Scientist: A tryptophan on a loop stands out in this mostly helical site on a DUF5082 domain-containing protein from an unclassified Butyrivibrio. The binder is a 73-residue miniprotein with two helices.

Target: MRSIEDIQTEIDALWEKIGRAEDLKAIFIDSRGRIVKKRDMVKTDAYDPFNAYDITRASKWRGDRENKAADMKRTISEHTKNAQKQAASTISELDAAIEKLDELIEKWKERIEHLEAEKDEIESMQESGNQEAG

Starting binder: DDEELLKKLKKLRKLNKEIIEETKKTIDEIKGDGFGGDLYKVVKLYEKEFEYLDEMEDFVKKELKKEKKEKKK

Structure prediction before any mutation:
């Protein structure tokens, strides 16, 4: 059985956690939108045109220089494709984090309701004891 | 043509840099809470891709300088 002060300390800590989780959720939603936009721009405005560029037909490089350029283009295309896939994974993890924050907020609010009821019961018992004299 | 390739590389580098910067901003805002450990991992993966872009851009720039020097008389 805990003191009223211990219970209130936990309630205060839970409200602080809820406030931070709500702020984080807003940040996640906003950041997700900006990251999606940037990922789409990378694909449409840079990657697709770069990947479509044909060094063997468009470049005046011949021999060794053409081969080196083609190899580096292939490497960049593969790495950019990898990065785009990882950005999609990041967006999915942001969505999962938003759902987790909603679950935590609900759970913490339920905990607070329980703690407030416990505190009220203890205060009622203390008032009954004090009223014996009066 | 070679300058066209360099322009495409520079645009790819610029836009990849922007997505890295946006993700780092998110990490900075949440790093005190412990939420988003996987975001840090993803930023590191994007930063590695930036290294490859730097290498190819430098290669193309050097080859363009060689071509221009060879054309001068």
């Amino acid at each position: 059985m805990r003191s009223i002060e211990d219970i209130q300390t936990e309630i205060d800590a839970l409200w602080e956690k809820i406030g931070r989780a709500e702020d984080l959720k807003a940040i996640f939603i906003d950041s997700r939108g900006r990251i999606v936009k940037k990922r789409d721009m990378v694909k449409t405005d840079a990657y697709d045109p770069f990947n479509a560029y044909d060094i063997t037909r468009a470049s005046k490089w011949r021999g060794d220089r053409e081969n080196k350029a083609a190899d580096m283009k292939r490497t960049i295309s593969e790495h950019t494709k990898n990065a785009q896939k990882q950005a999609a994974s990041t967006i999915s993890e942001l969505d999962a984090a938003i759902e987790k924050l909603d679950e935590l907020i609900e759970k913490w609010k339920e905990r607070i309701e329980h703690l407030e009821a416990e505190k009220d019961e203890i205060e009622s018992m203390q008032e009954s004891g004090n009223q014996e004299a009066g | 043509d070679d300058e066209e390739l360099l322009k495409k590389l520079k645009k790819l580098r610029k836009l990849n840099k922007e997505i890295i910067e946006e993700t780092k901003k998110t990490i900075d805002e949440i790093k005190g809470d412990g939420f988003g450990g996987d975001l840090y991992k993803v930023v590191k993966l994007y930063e590695k891709e930036f290294e490859y872009l730097d290498e190819m851009e430098d290669f193309v720039k050097k080859e363009l300088k060689k071509e221009k020097k060879e054309k001068k008389k």

Colleague: Every structure and binding effect here is predicted, not measured. Each candidate mutates the incumbent, the best binder so far, and is compared with it.

Scientist: What does glutamine in place of Asp38 do, in the binder's second helix?

Colleague: It scores below the start. Glutamine still touches target Glu93 and removes a like-charge pairing, so that contact doesn't explain the drop.

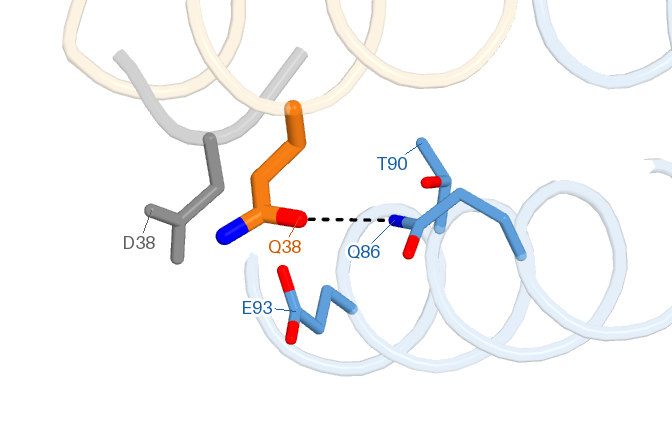
Glutamine (orange) in place of Asp38 (gray), with target Gln86, Thr90 and Glu93 in blue. Each close-up shows one of several predicted models, with close polar atoms joined by dashes; the text counts only contacts that most of the models share.

Scientist: And phenylalanine in place of Glu22, in the first helix?

Colleague: Binding becomes far less likely, by the model, with no reliable placement. Glutamate forms a salt bridge with target Arg34, which an uncharged ring cannot replace.

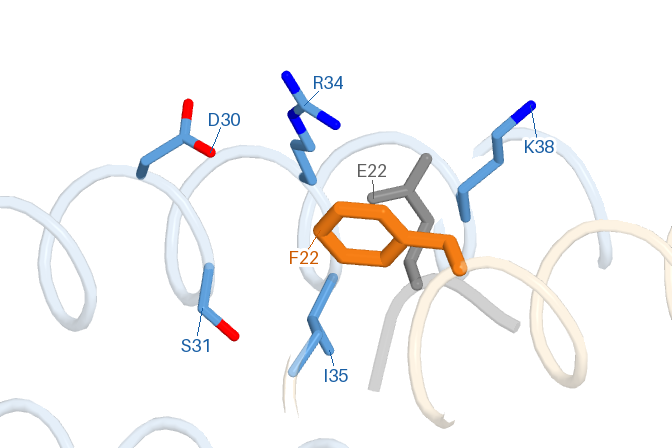
Phenylalanine in place of Glu22, with target Arg34 and Lys38.

Scientist: Phenylalanine in place of Tyr46, in the second helix?

Colleague: The modelled interaction gets weaker. Without its hydroxyl, the ring keeps target Ala83 but loses Ala87, so the extra reach may matter.

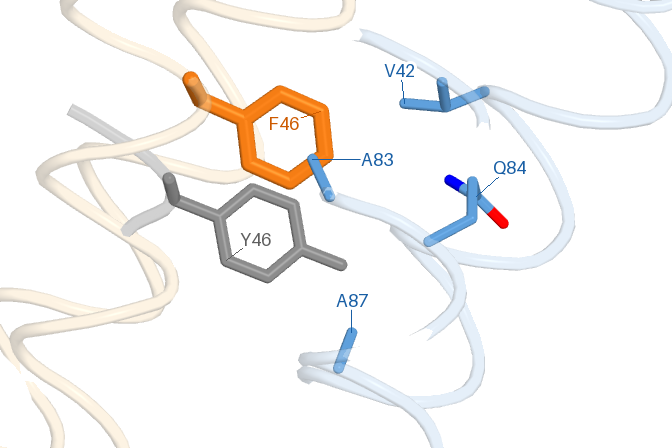
Phenylalanine in place of Tyr46, with target Ala83, Gln84 and Ala87.

Scientist: What about arginine in place of Leu12, in the first helix?

Colleague: It scores far below the incumbent, and its position on the target is uncertain. Leucine rests against target Ala46 and Phe50, a nonpolar patch where burying a charge is probably costly.

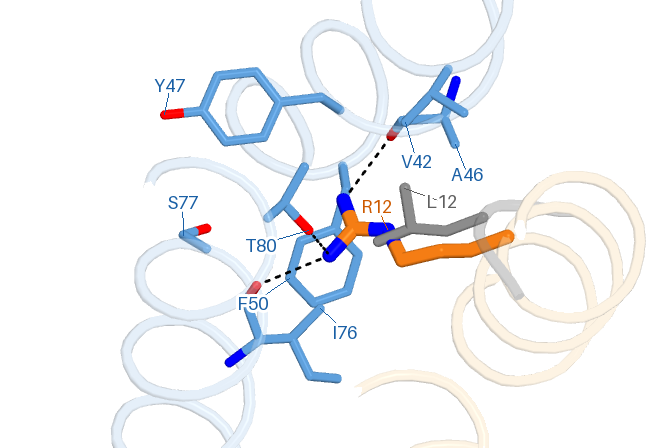
Arginine in place of Leu12, with target Ala46, Tyr47 and Phe50.

Scientist: Tyrosine in place of Leu5 and serine in place of Glu49, one in each helix?

Colleague: That pair scores below the incumbent. Tyrosine trades target Trp61 for Ile55. Serine keeps a hydrogen bond to target Thr80 but loses the bond to its backbone and the contact with Ala83. Either mutation could be responsible.

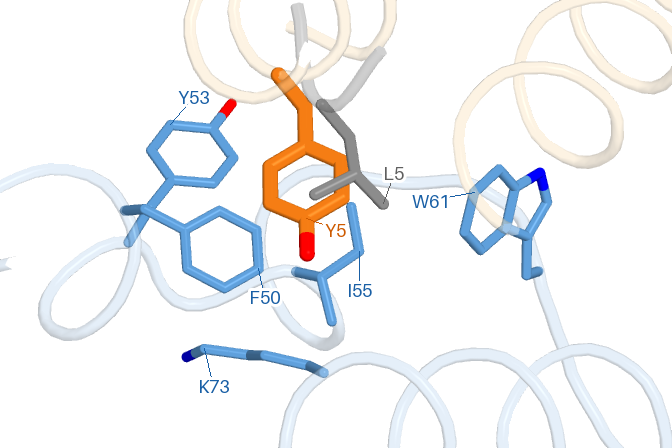
Tyrosine in place of Leu5, with target Phe50, Tyr53, Ile55 and Trp61.

Scientist: Phenylalanine in place of Asp1, at the binder's tip, with lysine in place of Glu49?

Colleague: This candidate is much less likely to bind, by the model. The old residues hydrogen-bond to target Tyr53 and Thr80, respectively, but no dependable arrangement emerges to show what the new ones do.

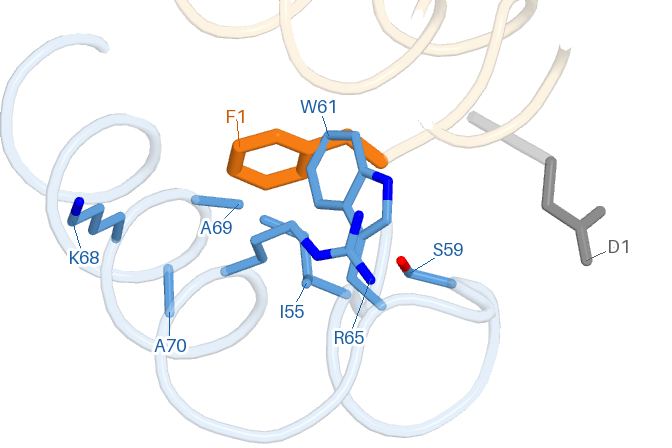
Phenylalanine in place of Asp1, laid onto the earlier design's pose, with target Ile55, Ser59 and Trp61.

Scientist: Proline in place of Glu4, early in the first helix?

Colleague: It scores about level, so the incumbent stays. Proline keeps the contact with target Tyr53, and helices often tolerate it near their start. Binder Asp2 loses its hydrogen bond to target Trp61 while binder Glu3 gains one.

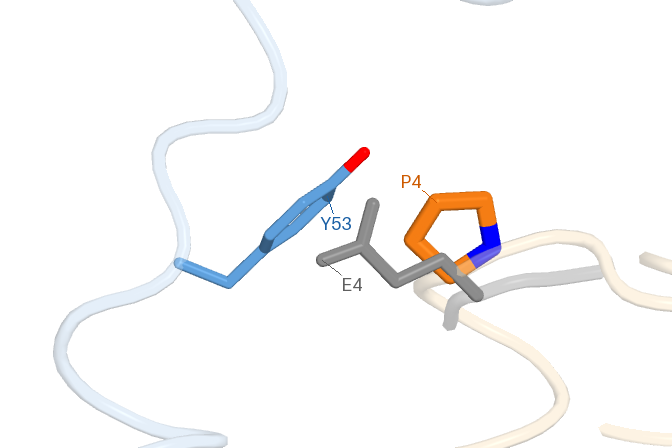
Proline in place of Glu4, with target Tyr53.

Scientist: Tryptophan in place of Lys11 and methionine in place of Glu29, both in the first helix?

Colleague: Together they weaken the modelled interaction. Tryptophan keeps target Ala46 and adds a hydrogen bond to the backbone of Asp45, while methionine retains target Ile27. Those contacts leave the decline unexplained.

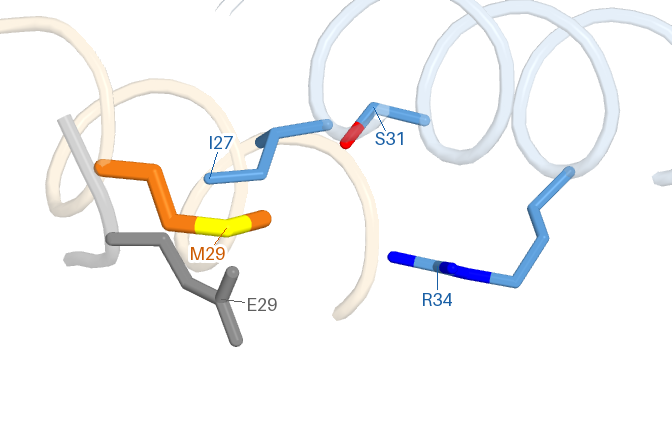
Methionine in place of Glu29, with target Ile27, Ser31 and Arg34.

Scientist: Valine in place of Glu49?

Colleague: It scores above the start and becomes the incumbent. Valine still touches target His79 and Thr80, giving up the hydrogen bonds and Ala83. Elsewhere, binder Leu12 gains target Tyr47. A compact nonpolar group may be easier to bury here than a charge.

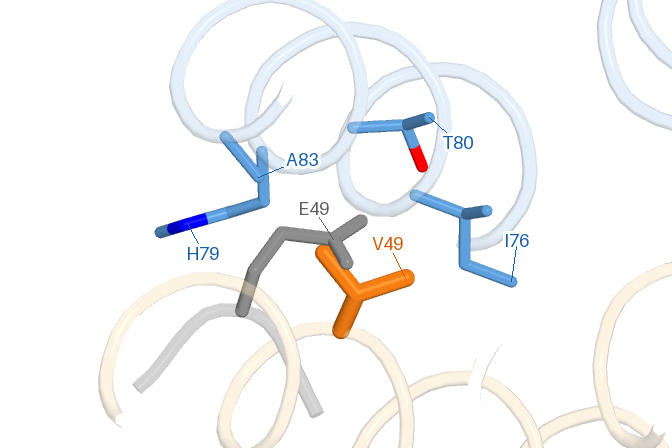
Valine in place of Glu49, with target His79, Thr80 and Ala83.

Scientist: Lysine in place of Phe35 and tryptophan in place of Met56, both in the second helix?

Colleague: The modelled interaction gets much weaker. Phenylalanine nestles among target Phe28, Glu93, Leu94 and Ala97, whereas lysine only grazes Glu93 and Ala97. Tryptophan keeps methionine's partners and adds target Ile55. The lost packing looks suspect, but neither mutation is isolated.

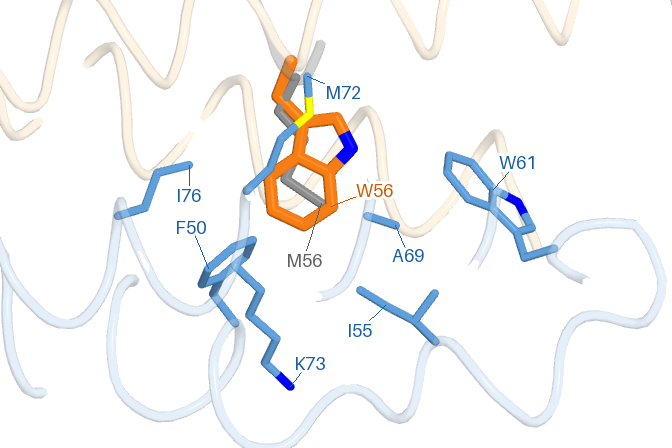
Tryptophan in place of Met56, with target Phe50, Ile55, Met72 and Ile76.

Scientist: Tyrosine in place of Glu29, with phenylalanine in place of Leu45 in the second helix?

Colleague: They score far below the incumbent. Tyrosine touches target Ile27 but forfeits glutamate's salt bridge to Arg34 and hydrogen bond to Ser31. Phenylalanine keeps target Ala83 and Gln86 and adds Asn82. Lost polar contacts or added bulk could be the cause.

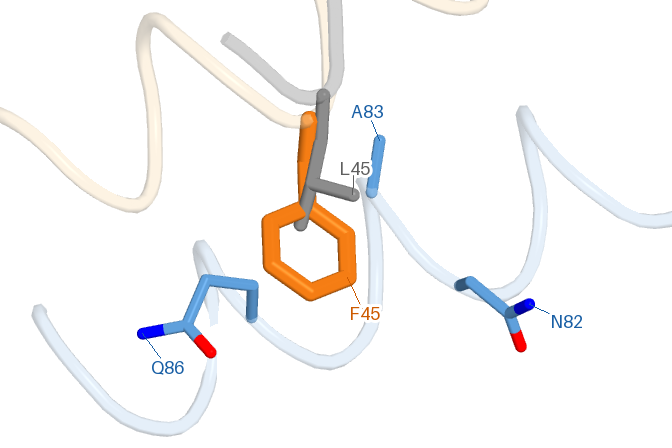
Phenylalanine in place of Leu45, with target Asn82, Ala83 and Gln86.

Scientist: Leucine in place of Thr26, in the first helix?

Colleague: It is less likely to bind, by the model. Leucine keeps target Ser31 but exchanges Ile35 for Leu94. Binder Glu29 also loses its salt bridge to target Arg34, which may contribute.

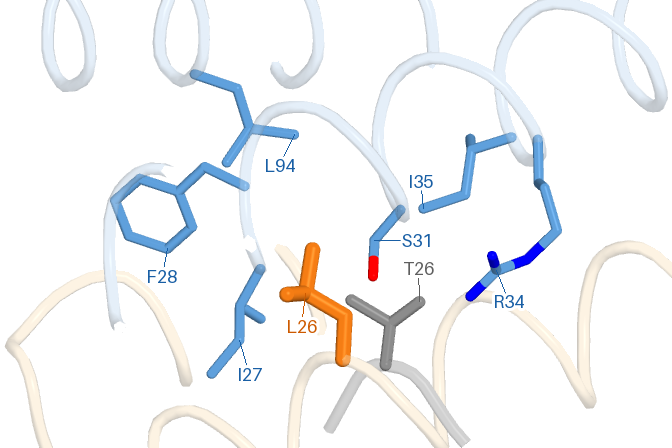
Leucine in place of Thr26, with target Ser31, Arg34, Ile35 and Leu94.

Scientist: Glutamine in place of Asp38, now with arginine in place of Lys66, late in the second helix?

Colleague: The modelled interaction gets stronger, and both join Val49 in the incumbent. Glutamine replaces a like-charge pairing with a hydrogen bond to target Glu93. Lysine has no consistent partner, whereas arginine lies against target Arg65 despite their shared charge. Glutamine alone loses in the starting binder, so the gain may depend on Arg66 or the Val49 background.

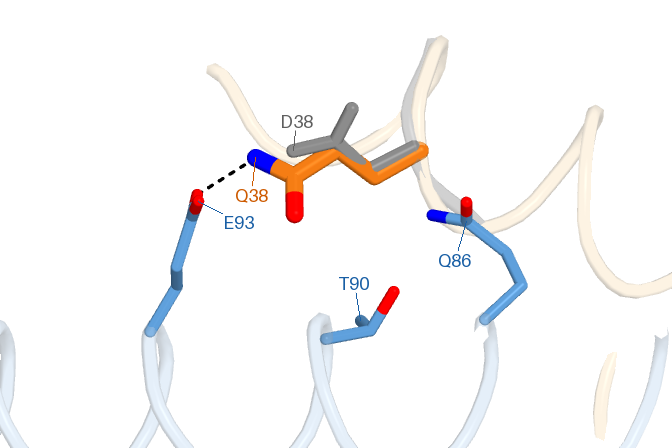
Glutamine in place of Asp38, with target Gln86, Thr90 and Glu93.

Scientist: Lysine in place of Glu18 and glutamine in place of Glu63, one in each helix?

Colleague: This candidate scores below the incumbent. Lysine still touches target Lys38, and glutamine gains a hydrogen bond to the backbone of target Lys60. However, the salt bridges to target Lys38 and Arg65 disappear, a plausible cost.

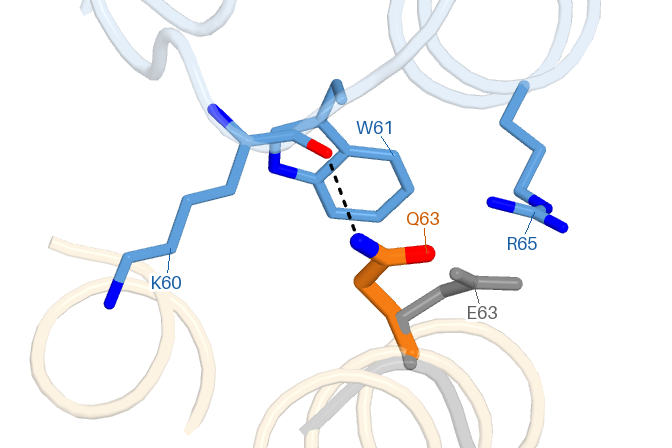
Glutamine in place of Glu63, with target Lys60, Trp61 and Arg65.

Scientist: Alanine in place of Lys8, in the first helix, and phenylalanine in place of Glu63?

Colleague: By the model, binding is far less likely. Position 8 shifts from target Tyr53 to Phe50. Phenylalanine touches target Lys60, Trp61 and Arg65 but cannot form the salt bridge. Either change may contribute.

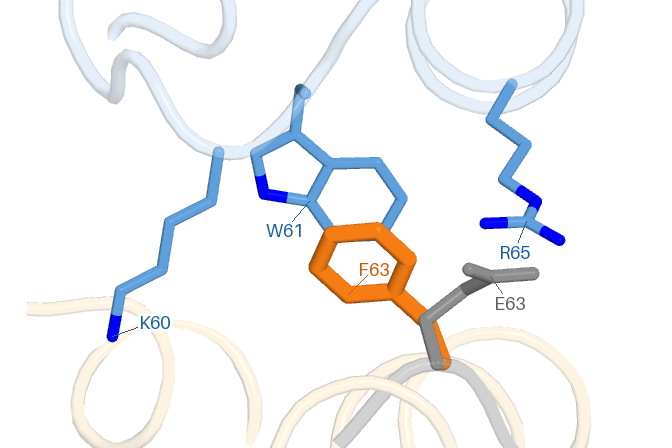
Phenylalanine in place of Glu63, with target Lys60, Trp61 and Arg65.

Scientist: Leucine in place of Thr26, with asparagine in place of Ile30, a helical turn along?

Colleague: The pair scores above the incumbent, and both are kept. Leucine holds target Ser31 and Ile35 and adds Arg34. Asparagine leaves isoleucine's partner, target Phe28, to touch Ile27 and hydrogen-bond to Ser31. Since leucine alone loses in an earlier incumbent, its value seems to depend on its neighbors.

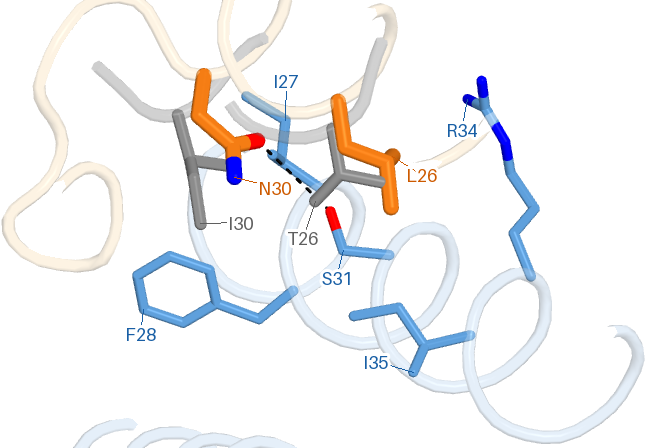
Leucine in place of Thr26 and asparagine in place of Ile30, with target Ile27, Ser31, Arg34 and Ile35.

Scientist: Tyrosine in place of Val42 and lysine in place of Glu63, both in the second helix?

Colleague: The modelled interaction gets far weaker, with no trustworthy placement. Tyrosine may crowd valine's spot beside target Gln86, and lysine may repel target Arg65, which glutamate attracts.

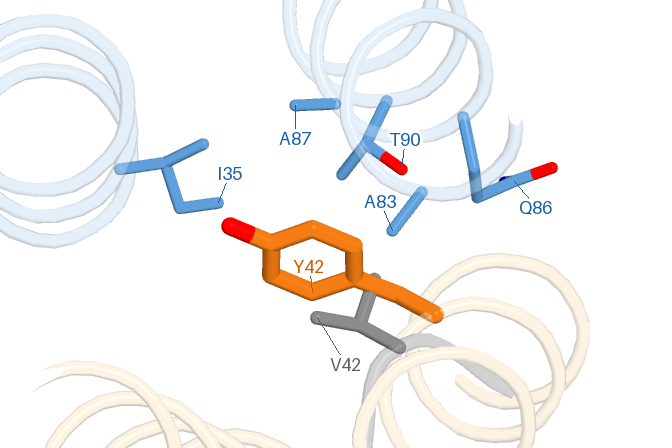
Tyrosine in place of Val42, with target Gln86, Ala87 and Thr90.

Scientist: Which design is best overall?

Colleague: The one carrying Leu26, Asn30, Gln38, Val49 and Arg66. It scores far above the start, and its interface is predicted with confidence.

Final binder: DDEELLKKLKKLRKLNKEIIEETKKLIDENKGDGFGGQLYKVVKLYEKVFEYLDEMEDFVKKELKREKKEKKK

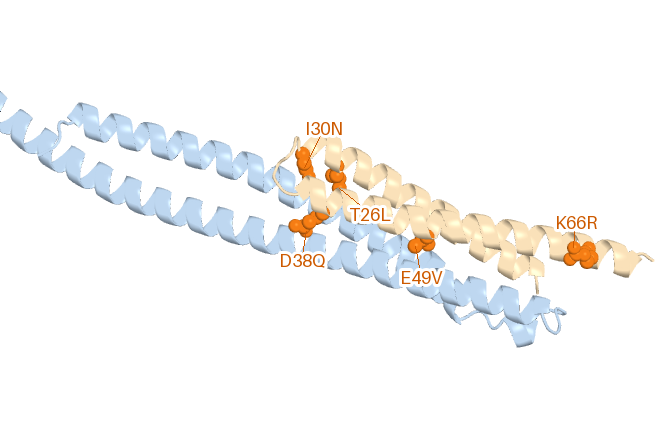
The final complex, with the target pale blue, the binder pale orange and the mutated side chains as orange spheres.

Scientist: So what does this target want from a binder?

Colleague: The predictions favor nonpolar packing: binder Leu5, Leu12 and Met56 around target Phe50, binder Phe35 against target Phe28 and Leu94, and a compact valine at 49 beside target His79. They favor glutamates at binder positions 18, 22, 29 and 63, facing target Lys38, Arg34 and Arg65. Neutral polar side chains appear to suit binder positions 30, 38 and 46, near target Ser31, Glu93 and Gln84.

They also favor keeping binder Leu26 with Asn30, and Gln38 with Arg66, since those gains appear only in pairs. They argue against putting charge into the nonpolar patches or trading salt bridges for aromatic bulk.